# Reading a minibinder's interface with MmcQ

The starting design is a 91-residue minibinder with three helices, set against the bacterial protein MmcQ.

Target sequence: MDKTALFTWLDQRFSTKPEYLFKKHPEYAVFRHLKNKKWYALYMEVYPSVFNIDKQETWPILNVKLNPELIELLRLQPGYYPAYHMNKNYWLSIHLTAITLEELIPLIEESYYLTMEKRKK

Starting binder sequence: NNGAGDVTPEEFVELIEHAMRILSRLFYLLKRIKEQVEANPSEKSVKRARRIIKKIAKFGVKVLKAAANGEAIEMDEEETDKQWRELVENQ

Co-folded model of the target and the binder:
């Protein structure tokens, strides 16, 4: 899934705009809830060497928050990697060109659900 | 009433939708496993696939039980502060 299509979909689905918070990485985009400000996704462009893969071109990566047991299962598959920068127990790095839109959408929706404000304690 | 006393019908639908999202991911994992065995049919690939399917089944049951009980799967609330600090410190 290319960057423009992803950002358009996130805007249409969740009404969230990318926030560019990093001077050293102006291409990194944070997606957060409007109400509680929690992050539900982080878009990056990284060299695969951060995942111990020897490739010279950058990969478009989306970090999403998921249940640790689901992360353990997904990490066994190509296209899913231990989260870069974020807590590897609760976040997963997804290589966007290796994963179909049909596979990606439920993972983003799950991340949005897990980070939204709950009505009761 | 334990576990389900505070769940409105609307909240229960959200719990079902949550379970559906996870189960859909487990379905696609199973599809990938099928494709991996087809691409490399061997005792070794079947043995690996069976181990993963057992893990899928264990998690799938846990997900369905949580939904049936009107419960969300537990998440660590302190993670948000930790992720923010880690990212800031790595700039």
């Amino acid at each position: 899934m290319d960057k423009t299509a992803l950002f358009t979909w996130l805007d249409q689905r969740f009404s969230t705009k990318p926030e560019y918070l990093f001077k050293k990485h102006p291409e990194y985009a944070v997606f957060r809830h409007l109400k509680n400000k929690k992050w539900y996704a982080l878009y990056m462009e990284v060299y695969p060497s951060v995942f111990n893969i020897d490739k010279q071109e950058t990969w478009p990566i989306l970090n999403v928050k998921l249940n640790p047991e689901l992360i353990e299962l997904l990490r066994l598959q190509p296209g899913y990697y231990p989260a870069y920068h974020m807590n590897k127990n609760y976040w997963l790095s997804i290589h966007l060109t290796a994963i179909t839109l049909e596979e990606l959408i439920p993972l983003i929706e799950e991340s949005y659900y897990l980070t939204m404000e709950k009505r009761k304690k | 009433n334990n576990g389900a006393g505070d769940v409105t019908p609307e909240e229960f639908v959200e719990l079902i939708e949550h379970a559906m999202r996870i189960l859909s991911r487990l379905f696609y994992l199973l599809k990938r496993i099928k494709e991996q065995v087809e691409a490399n049919p061997s005792e070794k690939s079947v043995k690996r696939a069976r181990r993963i399917i057992k893990k899928i089944a264990k998690f799938g049951v846990k997900v369905l039980k949580a939904a049936a009980n009107g419960e969300a799967i537990e998440m660590d609330e302190e993670e948000t502060d930790k992720q923010w600090r880690e990212l800031v410190e790595n700039q």

The binder's first helix runs across target Leu70, Leu73, Leu74, Pro106 and Leu107 and forms salt bridges with target Glu103 and Glu110. Its second helix lies along the target from Asn67 to Leu76. A loop then passes target Lys65 and Tyr90, and the third helix reaches the rings of target Phe22, Trp39 and His85.

All structures and binding effects here are computed, and none is an experimental measurement. Each variant alters the binder and is compared with the best design so far, from which it is built.

## 1. Position 87

Q: What happens on changing leucine 87 to arginine in the third helix?

A: Predicted affinity rises, and Arg87 is kept. Leucine touches target Phe22, Trp39 and His85, whereas arginine stays against His85 and hydrogen-bonds to its backbone. Binder Arg85 and Val88 also gain contacts with target rings, so the benefit may combine the new bond with better seating of the helix.

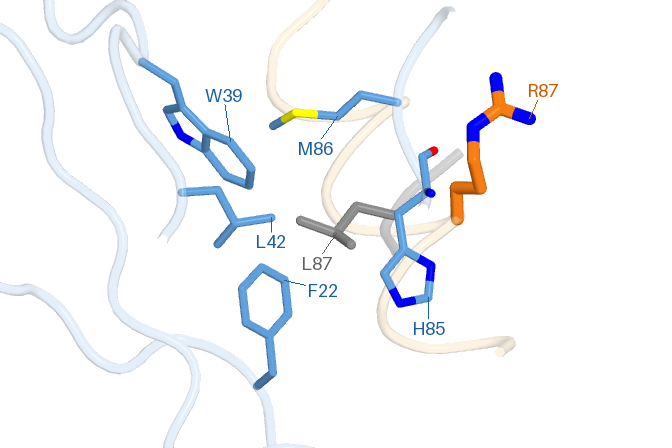
Leucine 87 (gray) to arginine (orange), with target Phe22, Trp39 and His85 in blue. Throughout, dashed lines are the polar contacts of just the one model drawn; the text counts only contacts that most of the models share.

## 2. Positions 75 and 89

Q: How does the design fare with methionine 75 to isoleucine in the loop and glutamate 89 to isoleucine in the third helix?

A: It is predicted to bind more weakly, so neither is kept. Ile75 meets target Pro68 but loses methionine's contacts with target Leu66, Asn67 and Leu114. Position 89 gives up target Phe22 and a hydrogen bond to the Lys23 backbone, touching Trp39 instead. Either substitution could be responsible.

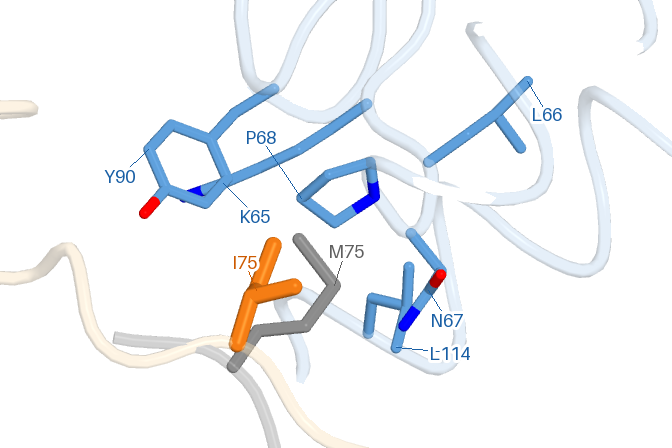
Methionine 75 to isoleucine, beside target Lys65, Asn67, Pro68 and Tyr90.

## 3. Positions 11 and 25

Q: What follows from glutamate 11 to aspartate and arginine 25 to lysine, both in the first helix?

A: Predicted affinity falls, and both are dropped. Asp11 retains a salt bridge to target Arg119 but no longer rests against it. Lys25 still touches target Pro106 and Leu107, without arginine's hydrogen bond to the Glu103 backbone. Charge is preserved, so shorter reach may be the cost.

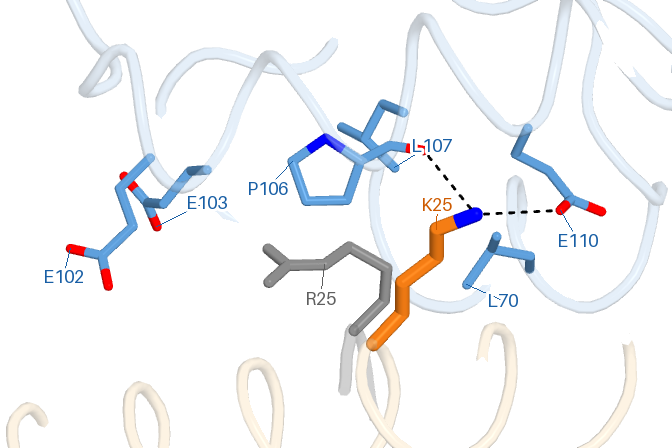
Arginine 25 to lysine, near target Glu103, Pro106 and Leu107.

## 4. Positions 73 and 78

Q: Within the loop, what comes of isoleucine 73 to threonine with glutamate 78 to tyrosine?

A: This variant is a poorer predicted binder and is set aside. Thr73 meets target Leu114 and Tyr78 meets target Tyr90, where the old residues made little contact. These gains do not explain the decline.

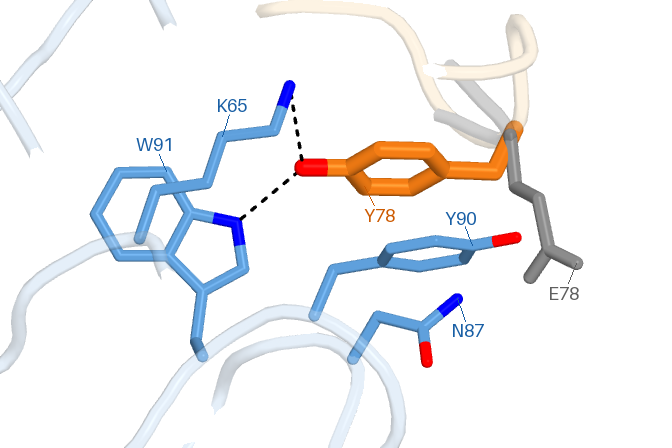
Glutamate 78 to tyrosine, with target Lys65, Tyr90 and Trp91.

## 5. Positions 48 and 88

Q: What about arginine 48 to isoleucine in the second helix, with valine 88 to tryptophan in the third?

A: Predicted affinity falls sharply, and neither is kept. The binder cannot be placed reliably, so its new contacts are unknown. Isoleucine's side chain cannot replace arginine's hydrogen bond to the target Leu76 backbone, and tryptophan may be too large for valine's place among target Phe22, Tyr28 and His85.

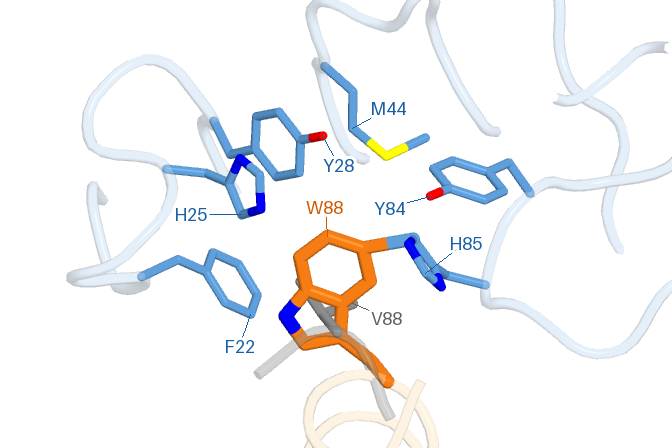
Valine 88 to tryptophan, with target Phe22, Tyr28 and His85.

## 6. Position 33

Q: What is the effect of isoleucine 33 to histidine in the first helix?

A: Predicted affinity increases, and His33 carries forward. Isoleucine only grazes target Gln77, while histidine hydrogen-bonds to it. A polar partner for this amide plausibly outweighs the bonds that binder Arg32 and Arg48 lose to the target backbone.

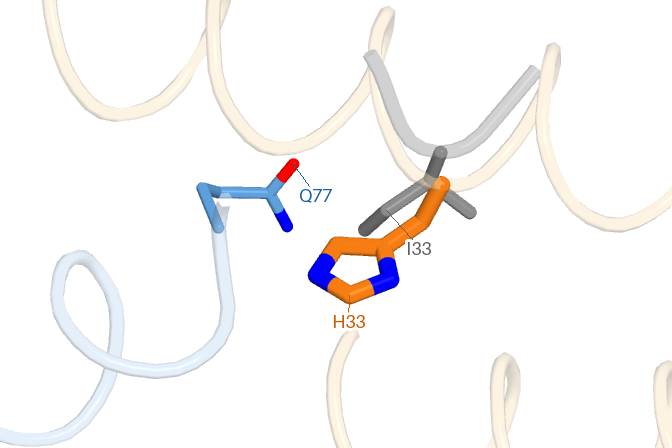
Isoleucine 33 to histidine, beside target Gln77.

## 7. Position 28

Q: On the same helix, what does tyrosine 28 to asparagine do?

A: Predicted affinity decreases, so this variant is not adopted. Tyrosine lies against target Glu103 and hydrogen-bonds to it. The shorter asparagine finds no steady partner in this variant, which probably accounts for the loss.

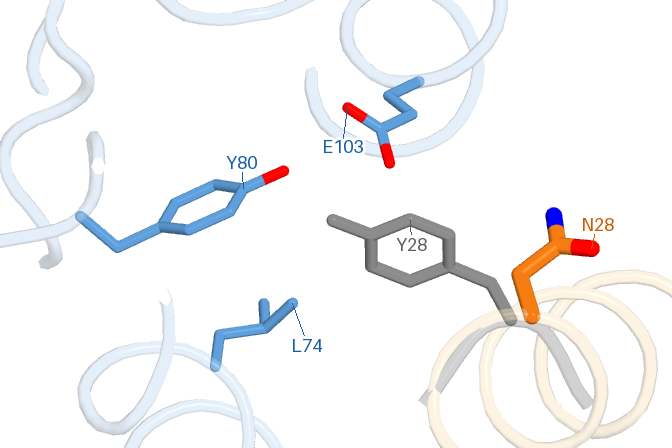
Tyrosine 28 to asparagine, near target Leu74, Tyr80 and Glu103.

## 8. Positions 25 and 28

Q: What if arginine 25 to isoleucine accompanies tyrosine 28 to asparagine?

A: The variant is predicted to bind more tightly, and both are kept. Ile25 adds target Leu70 to the existing contacts with Pro106 and Leu107. Asn28 now touches target Glu103 and hydrogen-bonds to the Glu102 backbone. Because asparagine alone is unfavorable, the gain points to isoleucine, whose branched hydrocarbon likely suits this nonpolar patch.

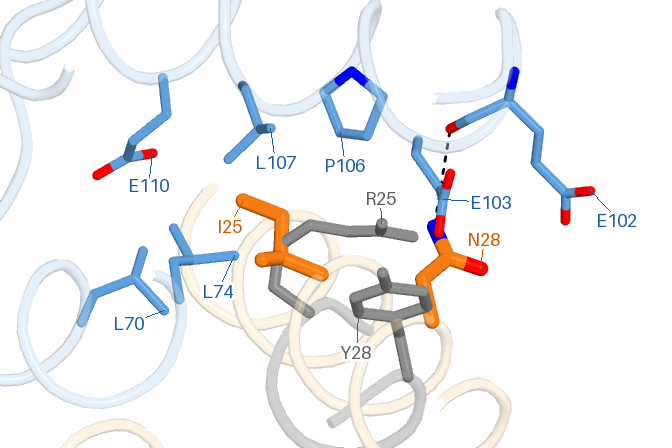
Arginine 25 to isoleucine and tyrosine 28 to asparagine, with target Leu70, Glu102, Glu103, Pro106 and Leu107.

## 9. Positions 24 and 52

Q: How do serine 24 to glutamine in the first helix and isoleucine 52 to valine in the second play out?

A: Predicted affinity is about the same, and neither is retained. Position 24 remains at the fringe of target Pro106, and the smaller Val52 loosens contact with target Leu76, apparently at little cost.

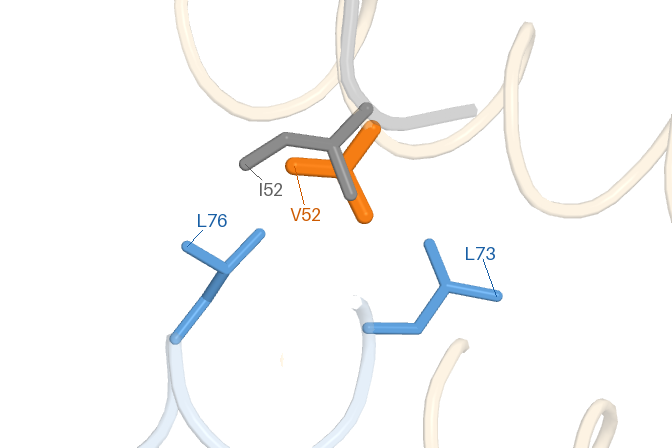
Isoleucine 52 to valine, beside target Leu73 and Leu76.

## 10. Position 22

Q: What results from isoleucine 22 to leucine in the first helix?

A: Predicted affinity holds steady, and Ile22 stays. Both isomers rest against target Glu110, suggesting that this contact is indifferent to where the side chain branches.

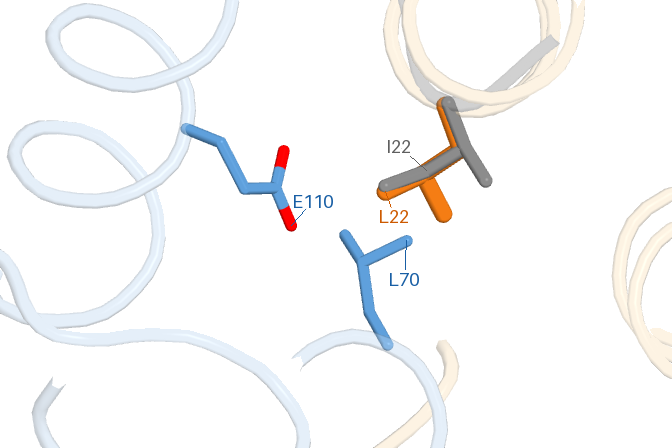
Isoleucine 22 to leucine, near target Leu70 and Glu110.

## 11. Position 52

Q: How does the design respond to isoleucine 52 to tryptophan?

A: It is predicted to bind about as tightly, so Ile52 remains. The large ring reaches target Leu73 as well as Leu76, while binder His33 loses some contact with target Gln77. Together with the valine variant, this suggests that position 52 tolerates a range of hydrophobic sizes.

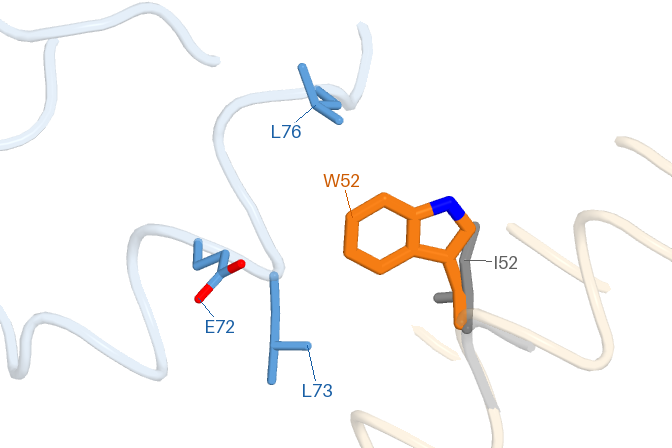
Isoleucine 52 to tryptophan, with target Glu72, Leu73 and Leu76.

## 12. Positions 32 and 91

Q: What happens with arginine 32 to lysine in the first helix and glutamine 91 to histidine at the chain's end?

A: Predicted affinity hardly moves, and neither is kept. Lys32 preserves the salt bridge to target Glu103 but loses a hydrogen bond to the Ala98 backbone. His91 still touches target His85 without bonding to it. The lost bonds seem dispensable here.

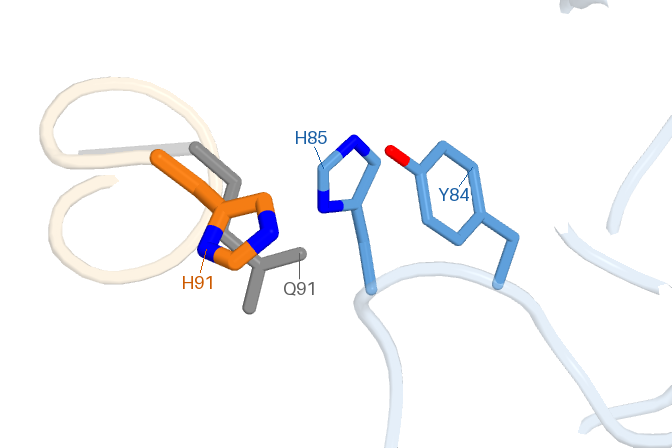
Glutamine 91 to histidine, beside target Tyr84 and His85.

## 13. Positions 59 and 78

Q: What comes of phenylalanine 59 to alanine in the second helix, plus glutamate 78 to histidine in the loop?

A: The variant is a comparable predicted binder and is not adopted. Ala59 gives up nearly all the ring's contact with target Asn67, Glu69 and Leu70. His78 loses a salt bridge to target Lys65 and a hydrogen bond to target Trp91. The contacts do not explain why so little changes.

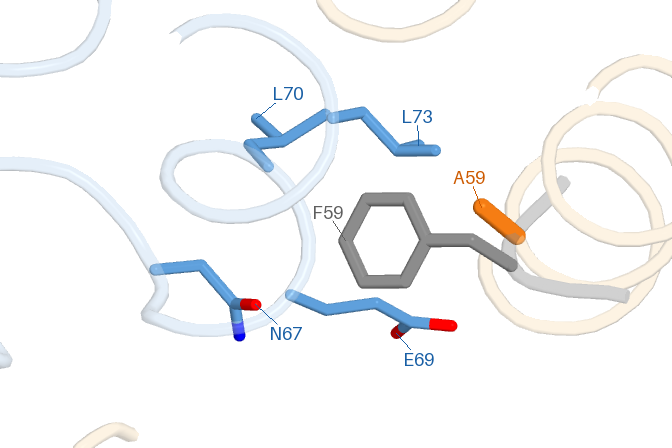
Phenylalanine 59 to alanine, with target Asn67, Glu69 and Leu70.

## 14. Positions 32 and 59

Q: And arginine 32 to asparagine, paired with phenylalanine 59 to lysine?

A: Predicted affinity falls, and both are discarded. Neutral Asn32 makes a hydrogen bond to target Glu103 in place of the salt bridge. Lys59 trades the ring's packing for polar bonds to target Asn67 and Glu69. Since variant 13 tolerates losing that ring, the missing charge at 32 is a reasonable suspect, though Lys59 may contribute.

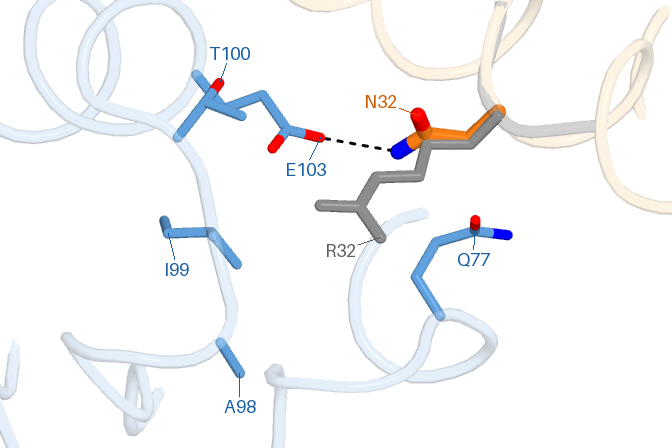
Arginine 32 to asparagine, near target Gln77, Ala98 and Glu103.

## 15. Position 90

Q: At the end of the third helix, what does asparagine 90 to alanine do?

A: Predicted affinity is essentially unchanged, and Asn90 stays. Either residue only brushes target Lys24, so there is probably little to gain or lose.

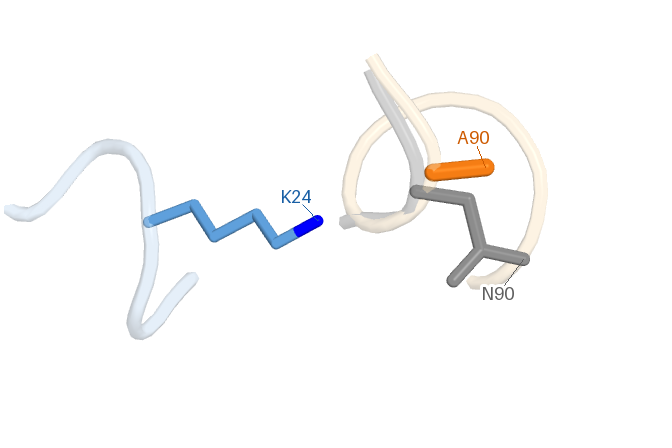
Asparagine 90 to alanine, beside target Lys24.

## 16. Position 78

Q: What follows from glutamate 78 to phenylalanine?

A: Predicted affinity stays level, and Glu78 remains. Phenylalanine abandons the polar bonds to target Lys65 and Trp91 and finds no lasting contact. As in variant 13, those bonds appear to add little, perhaps because water competes for them.

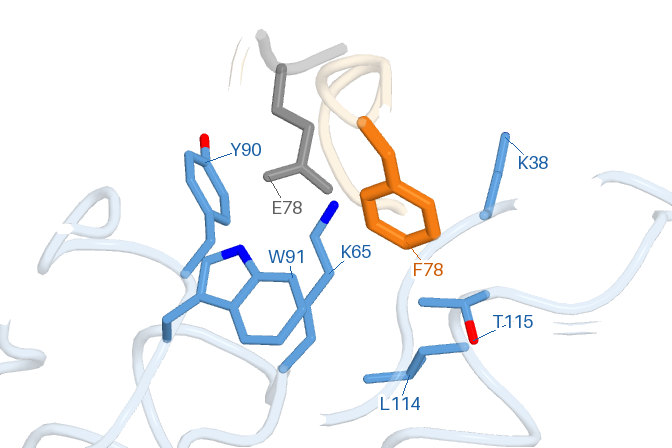
Glutamate 78 to phenylalanine, with target Lys65, Tyr90 and Trp91.

## 17. Positions 75 and 84

Q: What is the effect of methionine 75 to alanine in the loop, with tryptophan 84 to glutamine in the third helix?

A: This is a better predicted binder, and both carry forward. The new residues touch less: Ala75 retains only target Lys65 and Leu114, and Gln84 only target Trp39. However, binder Ile73 now meets target Asn67, to which the backbone of binder Glu74 also hydrogen-bonds. Less bulk may let the loop settle, but neither substitution can be credited alone.

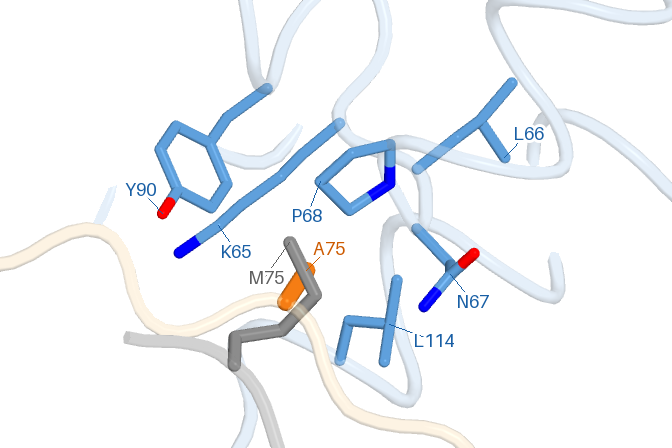
Methionine 75 to alanine, near target Lys65, Asn67 and Leu114.

## 18. Positions 59 and 84

Q: How do phenylalanine 59 to proline and glutamine 84 to arginine fare together?

A: Predicted affinity decreases, so neither is kept. Arg84 extends from target Trp39 to Met86 and Trp91, but Pro59 loses touch with target Asn67, Glu69, Leu70 and Leu73. Proline lacks a backbone amide hydrogen and may distort the second helix as alanine would not. Renewed bulk at 84 could also matter.

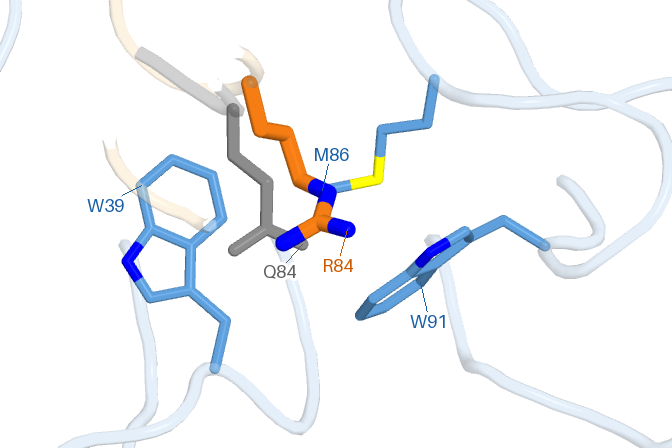
Glutamine 84 to arginine, with target Trp39, Met86 and Trp91.

## 19. Positions 14 and 91

Q: What about glutamate 14 to tryptophan in the first helix, with glutamine 91 to alanine?

A: Predicted affinity is much the same, and neither is adopted. Trp14 reaches target Tyr113 where glutamate had no steady partner, and Ala91 sits more firmly against target His85. These peripheral contacts seem to bring no net benefit.

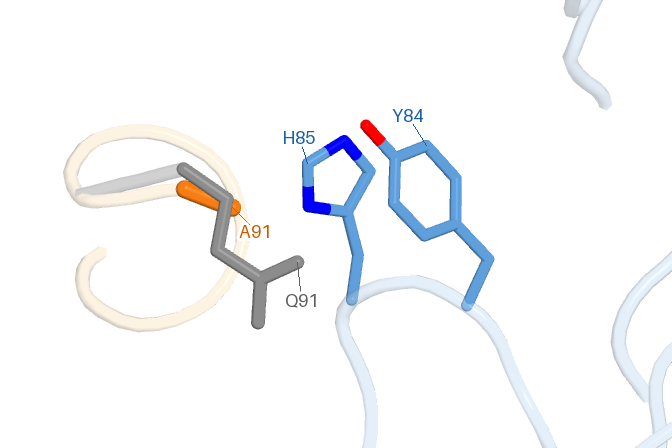
Glutamine 91 to alanine, beside target Tyr84 and His85.

## What MmcQ wants from a binder

Variant 17 is the best overall, with a confidently modelled interface and far higher predicted affinity than the start. It carries arginine 25 to isoleucine, tyrosine 28 to asparagine, isoleucine 33 to histidine, methionine 75 to alanine, tryptophan 84 to glutamine and leucine 87 to arginine.

Final binder sequence: NNGAGDVTPEEFVELIEHAMRILSILFNLLKRHKEQVEANPSEKSVKRARRIIKKIAKFGVKVLKAAANGEAIEADEEETDKQQRERVENQ

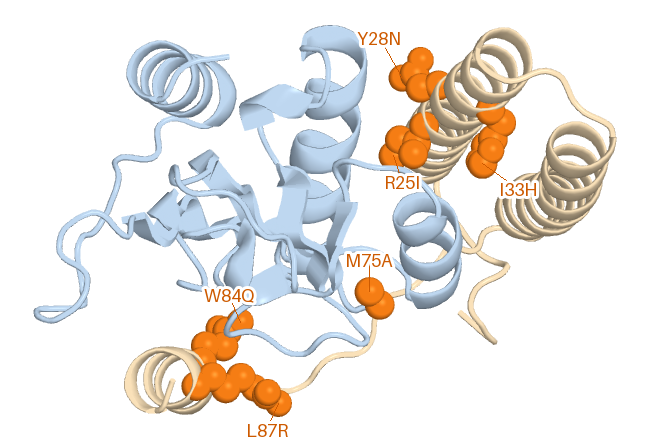
The final complex, with the target pale blue, the binder pale orange and side chains that differ from the start as orange spheres.

Along the binder's first helix, the predictions favor a branched hydrophobic residue at 25 against target Leu70, Pro106 and Leu107, and a hydrogen-bonding residue at 33 for target Gln77. A positive charge at 32, facing target Glu103, is probably worth preserving. Binder His18 and Arg21 engage target Glu110, and binder Leu29 covers target Leu73 and Leu74, though no variant tests these positions.

In the loop and third helix, the predictions favor arginine at 87 near target His85 to Asn87, and the smaller pair of alanine at 75 and glutamine at 84. A compact valine at 88 appears to suit the target's aromatic cluster. Binder positions 22, 52 and 90 tolerate the substitutions tried.

The predictions argue against asparagine at 28 without isoleucine at 25. Less certainly, because each comes paired with another substitution, they also discourage a neutral residue at 32, proline or lysine at 59, and a bulky ring at 88.